# Fitting a nanobody to a helix-turn-helix protein

How does a binder grip a surface where charged side chains sit among greasy ones? The hydrophobic groups offer something to pack against, but covering a neighbouring charge strips away its water, a cost best repaid with a polar partner. That is the problem posed by this helix-turn-helix protein from the Rhizobium/Agrobacterium group.

The target, which may be one domain of the protein: MGHVHRSTLEINMDQIKFEDAPTGAETRTGVSVRIARIAKGYSLEDLAIATGLTEAEILAVEDGLTVDAHHVQRIEHALS

The starting nanobody: QVQLQESGGGLVQAGGSLRLSCAASAASISGLRVGWYRQAPGKERAAAAAAYSDGTTAAADSVKGRFTISRDNAKNTVYLQMNSLKPEDTAVYYCAASPDNGPIYDYWGQGTQVTVSS

Residues are numbered sequentially along each chain, without an antibody numbering scheme. Every structure and binding verdict here comes from computation rather than experiment. Each variant is compared with the parent sequence, the best design up to that point.

## The loops around target D63

Is a variant with Y to F at position 52 and I to G at position 104 a stronger or a weaker candidate?

Result: Much weaker, the model suggests. In the parent, binder Y52 in CDR2 lies against target L59 and D63 and hydrogen-bonds to D63, while binder I104 in CDR3 packs against target V31. The variant drops both the hydroxyl and the branched side chain, and no reliable pose emerges. Either loss could be responsible.

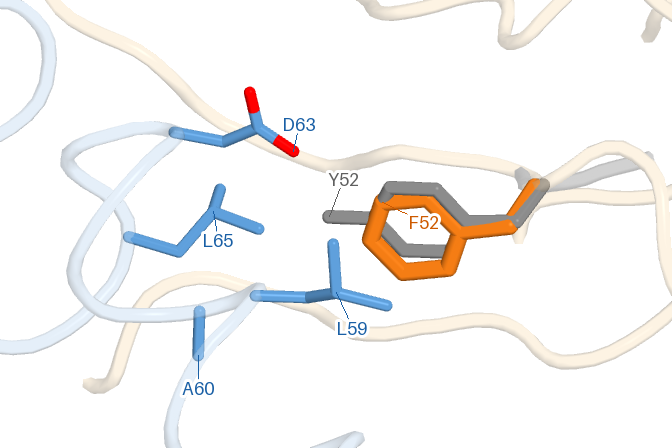
Y to F at position 52, laid onto the parent's pose near target L59, A60, D63 and L65, with the old side chain gray, the new one orange and target residues blue. Throughout, dashed lines are the polar contacts of just the one model drawn; the discussion ignores those that don't recur across predictions.

How does predicted affinity respond to A to Y at position 50?

Result: It falls sharply. Binder A50, in CDR2, just grazes target D63 and L65. With tyrosine the complex cannot be placed with confidence, perhaps because a ring needs more room than this spot offers.

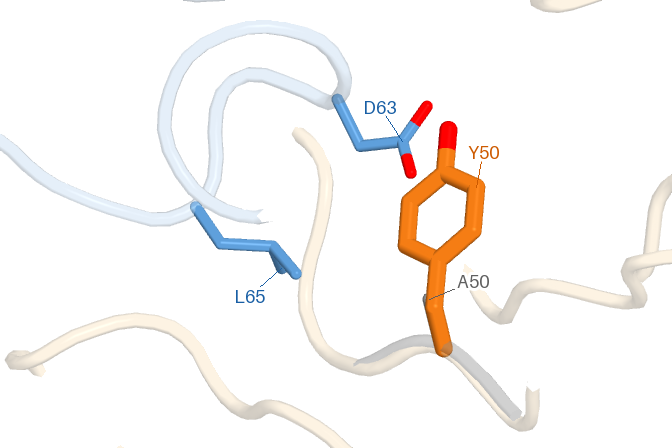
A to Y at position 50, laid onto the parent's pose near target D63 and L65.

Does Y to W at position 105 gain or lose affinity?

Result: Neither, by prediction. Binder Y105 in CDR3 only brushes target D63, whereas tryptophan packs against it. The pose shifts: binder Y37 gains a hydrogen bond to the D63 backbone, and binder T56 and A58 meet target A56 and L65. Meanwhile binder R45 loses hydrogen bonds to target F18 and P22, and binder I104 leaves target V31. The exchanges appear to cancel, and the parent stays.

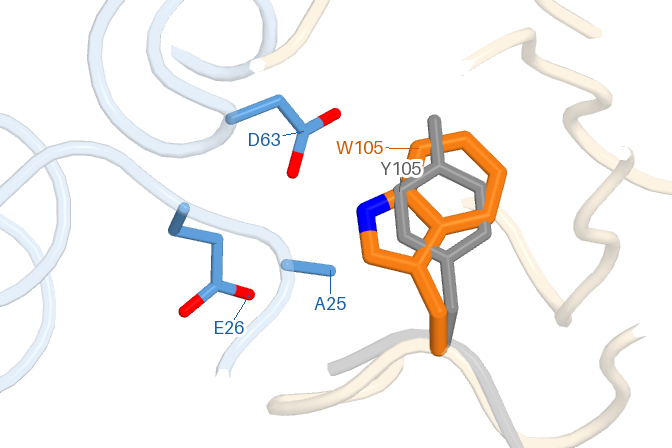
Y to W at position 105, with the parent laid onto the new pose, near target A25, E26 and D63.

What does Y to A at position 105 do to recognition of the target?

Result: Predicted recognition suffers. Alanine leaves no dependable pose. Since tryptophan is tolerated, the ring may matter more than its light touch on target D63 suggests.

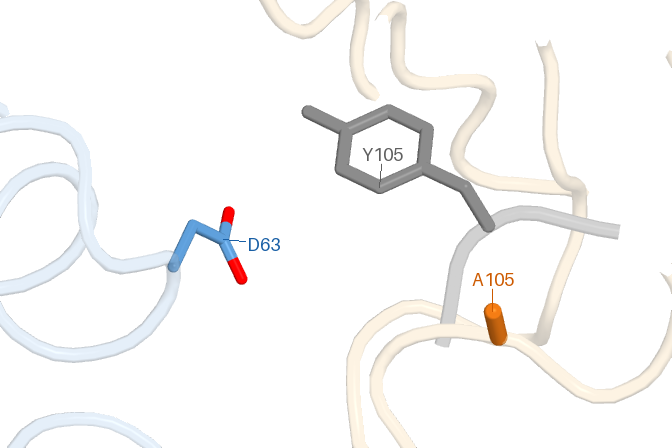
Y to A at position 105, near target D63.

Do R to W at position 33 and P to Y at position 103 make a stronger or a weaker candidate?

Result: Far weaker, as modelled. Binder R33 in CDR1 forms a salt bridge with target D63, despite lying near the positive target R34. Binder P103 in CDR3 rests on target I35. The variant removes the bridge and adds two bulky rings, and its placement becomes uncertain. We cannot divide the blame.

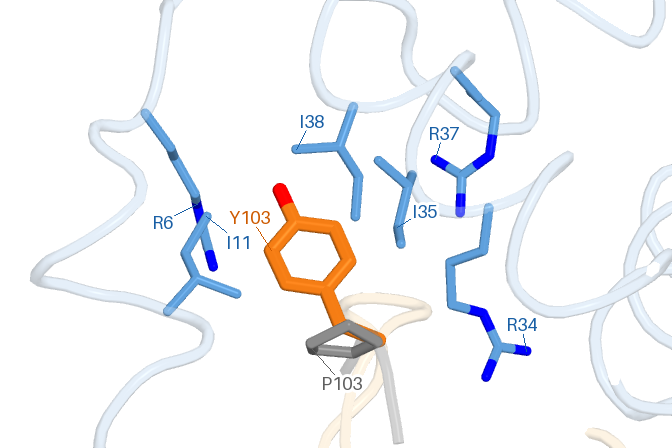
P to Y at position 103, near target R34, I35, R37 and I38.

What happens to predicted affinity with A to L at position 50 and Y to H at position 52?

Result: It falls, and no trustworthy pose remains. Leucine may crowd target D63 and L65, or the shorter histidine may miss the hydrogen bond that tyrosine makes to D63.

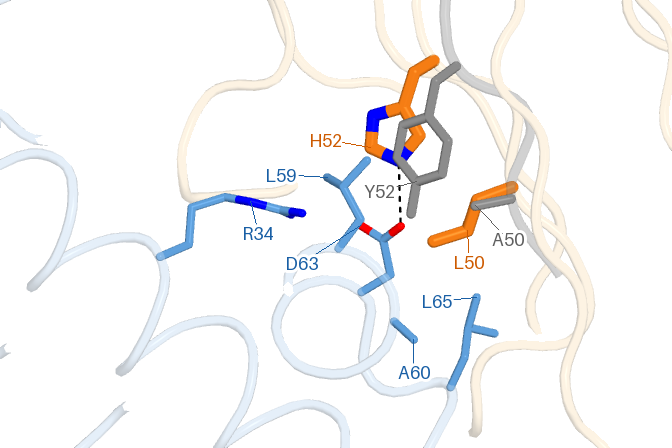
A to L at position 50 and Y to H at position 52, near target L59, D63 and L65.

Does R to K at position 33 gain or lose affinity?

Result: It is predicted to lose affinity. Lysine keeps the positive charge, yet the model no longer settles on a pose. Charge alone seems insufficient: arginine's longer reach and flat guanidinium group probably suit the carboxylate of target D63 better.

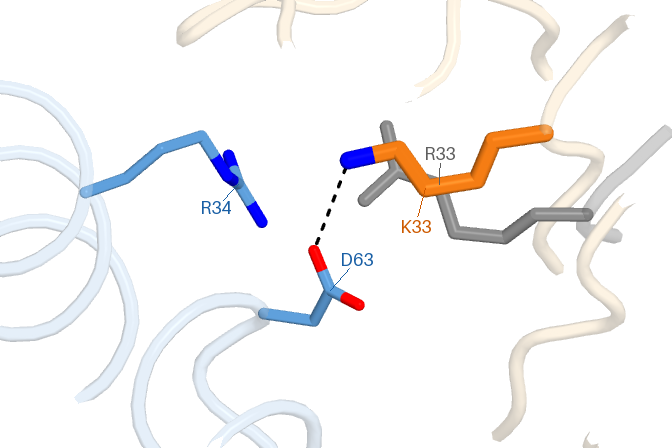
R to K at position 33, near target R34 and D63.

How is recognition affected by Y to W at position 52 and Y to G at position 105?

Result: It suffers badly in the prediction, with no convincing pose. Both binder tyrosines border target D63; one loses its hydroxyl and grows, while the other loses its whole side chain. The alanine variant makes position 105 a suspect, but does not clear position 52.

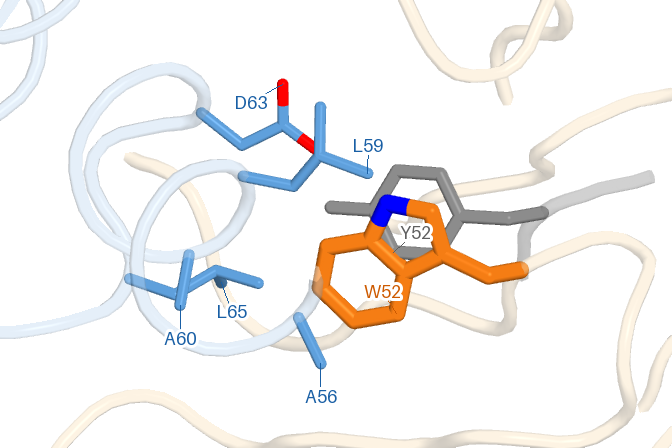
Y to W at position 52, near target A56, L59, D63 and L65.

Is the candidate stronger or weaker with A to H at position 50 and N to F at position 101?

Result: Much weaker, by computation. Binder N101 in CDR3 skims target R34 and I38, and binder A50 skims target D63 and L65. Putting rings at both leaves the docking unresolved. Crowding at 50 would fit the earlier variants, though phenylalanine may contribute.

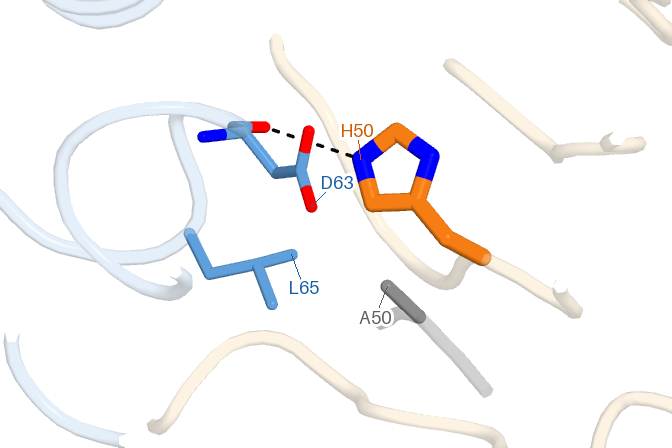
A to H at position 50, near target D63 and L65.

Where does predicted affinity go with R to W at position 33 and Y to V at position 105?

Result: Steeply down, with no reliable placement. Target D63 loses both its salt-bridge partner and a neighbouring ring, and either could matter.

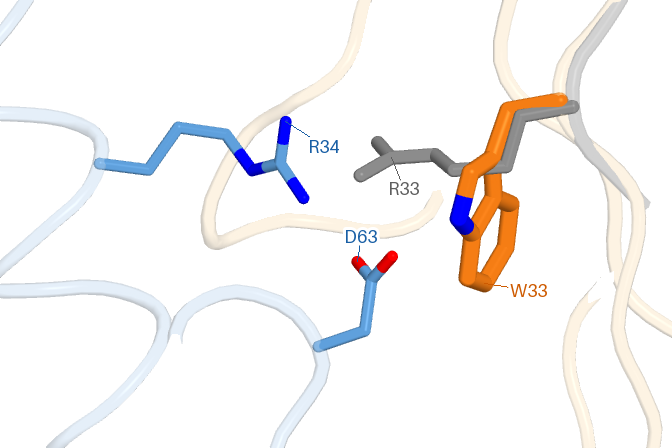
R to W at position 33, laid onto the parent's pose near target R34 and D63.

Does Y to S at position 105 gain or lose affinity?

Result: The model predicts a loss. Serine makes no lasting contact with the target, and the pose shifts, costing binder R45 its hydrogen bond to the backbone of target F18 and binder I104 its contact with target V31. A hydroxyl apparently cannot stand in for the ring.

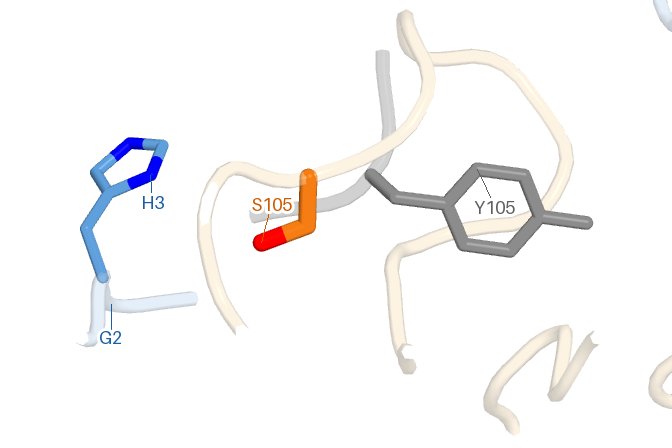
Y to S at position 105, with the parent laid onto the new pose, near target G2 and H3.

## CDR2 beside target E55 to L65

What does T to I at position 56 do to recognition?

Result: Predicted recognition improves, and this variant becomes the parent. Threonine hardly reaches target A56; isoleucine packs against both A56 and E55. Trading a hydroxyl for more hydrocarbon plausibly suits this helix surface. The pose also shifts: binder R33 and A50 now pack against target R34 and D63 respectively, and binder Y52 hydrogen-bonds to target R37. Framework residues E44 and R45 give up contacts with target G24, and R45 with target F18, so the benefit may extend beyond the local packing.

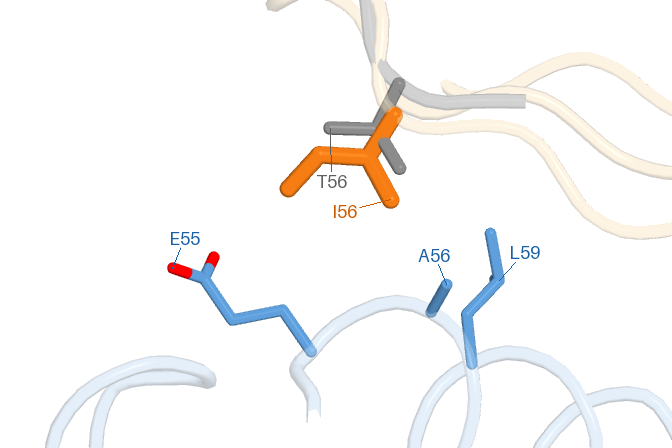
T to I at position 56, with the parent laid onto the new pose, near target E55, A56 and L59.

Does A to L at position 59 make a stronger or a weaker candidate?

Result: Weaker, the prediction says. At this CDR2 position, leucine grazes target L65 just as alanine does. The pose moves, and although binder R33 gains packing on target D63, the three contacts just acquired by binder R33, A50 and Y52 disappear. The loss probably follows from that movement.

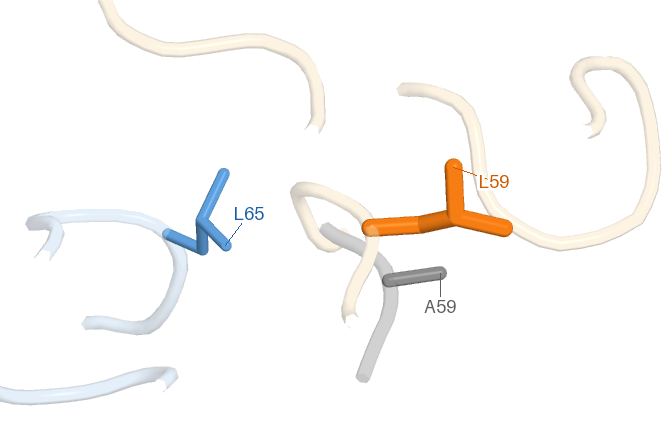
A to L at binder position 59, near target L65.

## The margins of the interface

How does predicted affinity change with L to Y at position 32?

Result: It rises, and the change is carried forward. Neither residue at this CDR1 position keeps contact with the target, so the contacts do not explain the gain. An effect on the loop holding binder R33 is possible, but speculative.

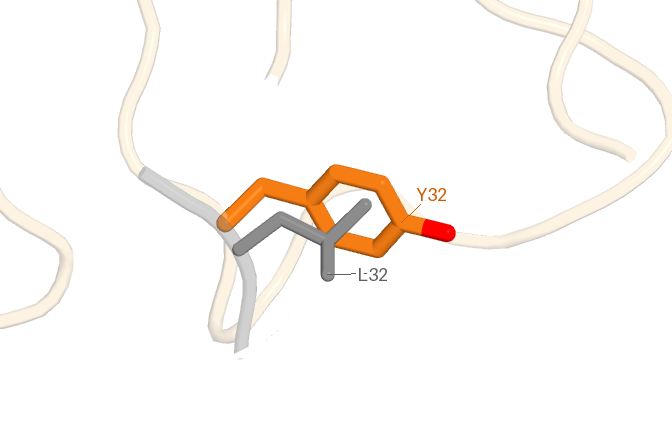
L to Y at position 32, with no target residue close enough to be drawn.

Does Y to E at position 107 gain or lose affinity?

Result: It loses affinity in the model. Neither side chain at this CDR3 position steadily touches the target, so the cause is unclear.

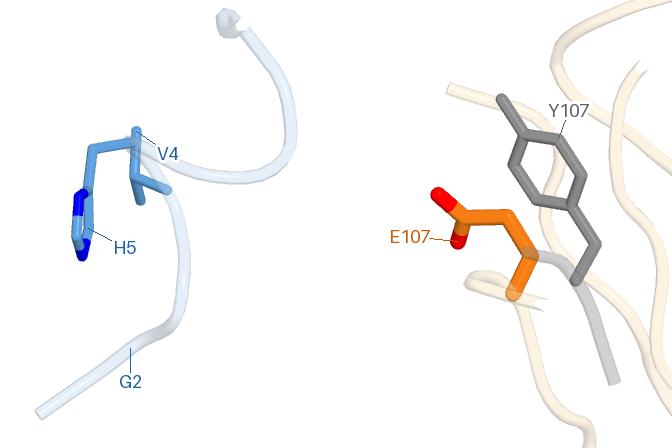
Y to E at position 107, near target G2, V4 and H5.

## The helices bearing target R34 and L59

How does recognition fare with Y to R at position 52 and P to I at position 103?

Result: It is predicted to improve, and both changes join the parent. Binder Y52 hydrogen-bonds to target R37 and packs against target L44 and L59; arginine keeps the packing but replaces the bond with a nearby like charge. Binder P103 rests on target I35 and I38; isoleucine packs against target R34 and I35 and makes a backbone hydrogen bond to R34. Elsewhere, binder I56 gains target L59, while binder R33, I104 and Y105 lose packing on target R34, V31 and E26 respectively. Removing proline may free the loop to fit the helix, but neither change is tested alone.

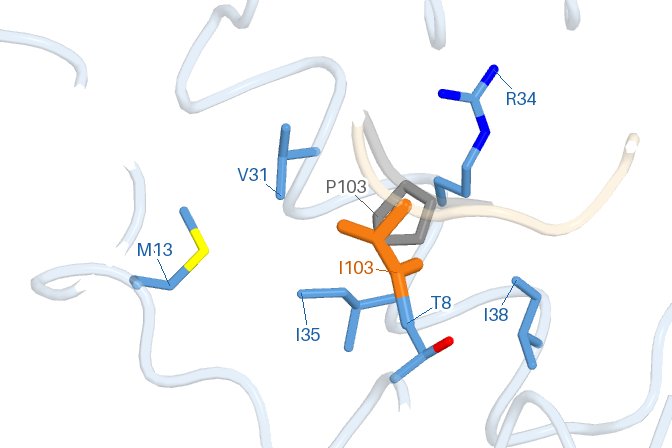
P to I at position 103, near target V31, R34, I35 and I38.

Is the variant with R to Y at position 33 stronger or weaker?

Result: Far weaker, according to the model. Binder R33 both packs against target D63 and forms a salt bridge with it; neutral tyrosine yields no credible pose. The bridge seems worth more than any relief of repulsion from target R34.

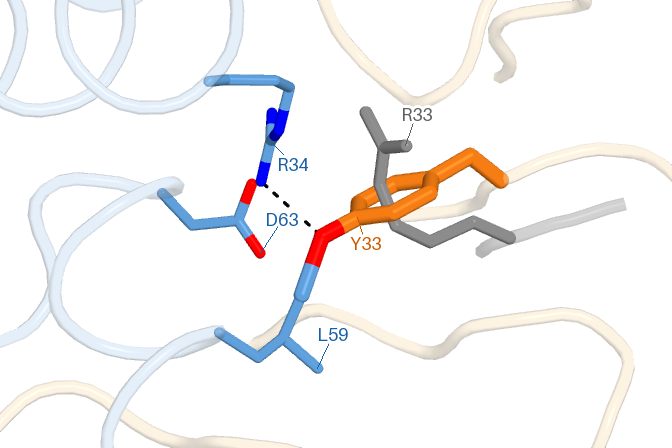
R to Y at position 33, near target R34, L59 and D63.

In the present parent, what does A to L at position 59 do to predicted affinity?

Result: It holds about steady, so the parent stays. Leucine again merely brushes target L65, and binder A60 loses its packing there. The same change is harmful in the earlier parent, a reminder that effects depend on the surrounding sequence.

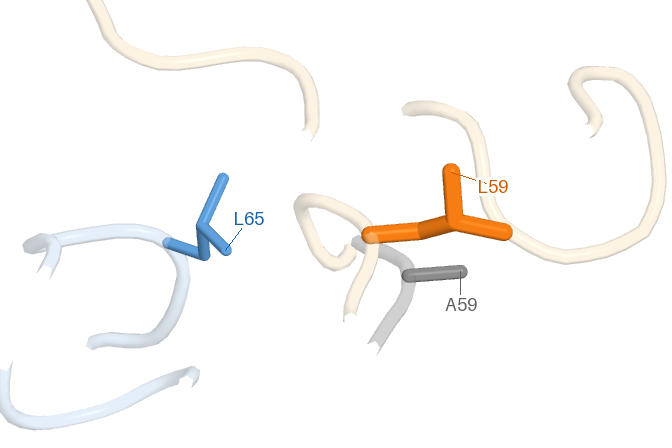
A to L at binder position 59 in the present parent, near target L65.

## The interface as a whole

The best design carries L to Y at position 32, Y to R at position 52, T to I at position 56 and P to I at position 103. Its predicted binding is far better than the starting design's, and its interface is modelled with confidence.

Its sequence: QVQLQESGGGLVQAGGSLRLSCAASAASISGYRVGWYRQAPGKERAAAAAARSDGITAAADSVKGRFTISRDNAKNTVYLQMNSLKPEDTAVYYCAASPDNGIIYDYWGQGTQVTVSS

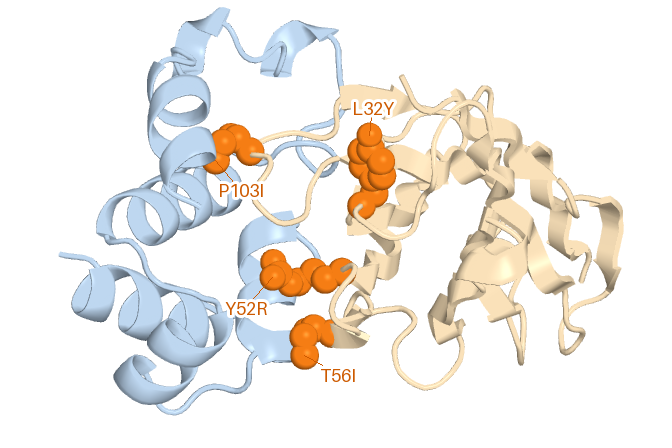
The whole final complex, with the target pale blue, the binder pale orange and side chains that differ from the start as orange spheres.

So what does this target want? The predictions favor building around target D63, with arginine at binder position 33 for the salt bridge, a small alanine at 50, and an aromatic ring at 105, where the final tyrosine also hydrogen-bonds to D63. They favor hydrophobic packing on the helices: binder I56 against target E55, A56 and L59, and, as a pair, binder R52 against target L44 and L59 with binder I103 against target R34 and I35. Binder A47 and A60 cover target L65, and tyrosine is preferred to leucine at 32 for reasons unknown.

The predictions argue against replacing binder R33, even with lysine, putting bulk at 50, shrinking 105, or placing glutamate at 107. Leucine at binder position 59 offers no predicted benefit.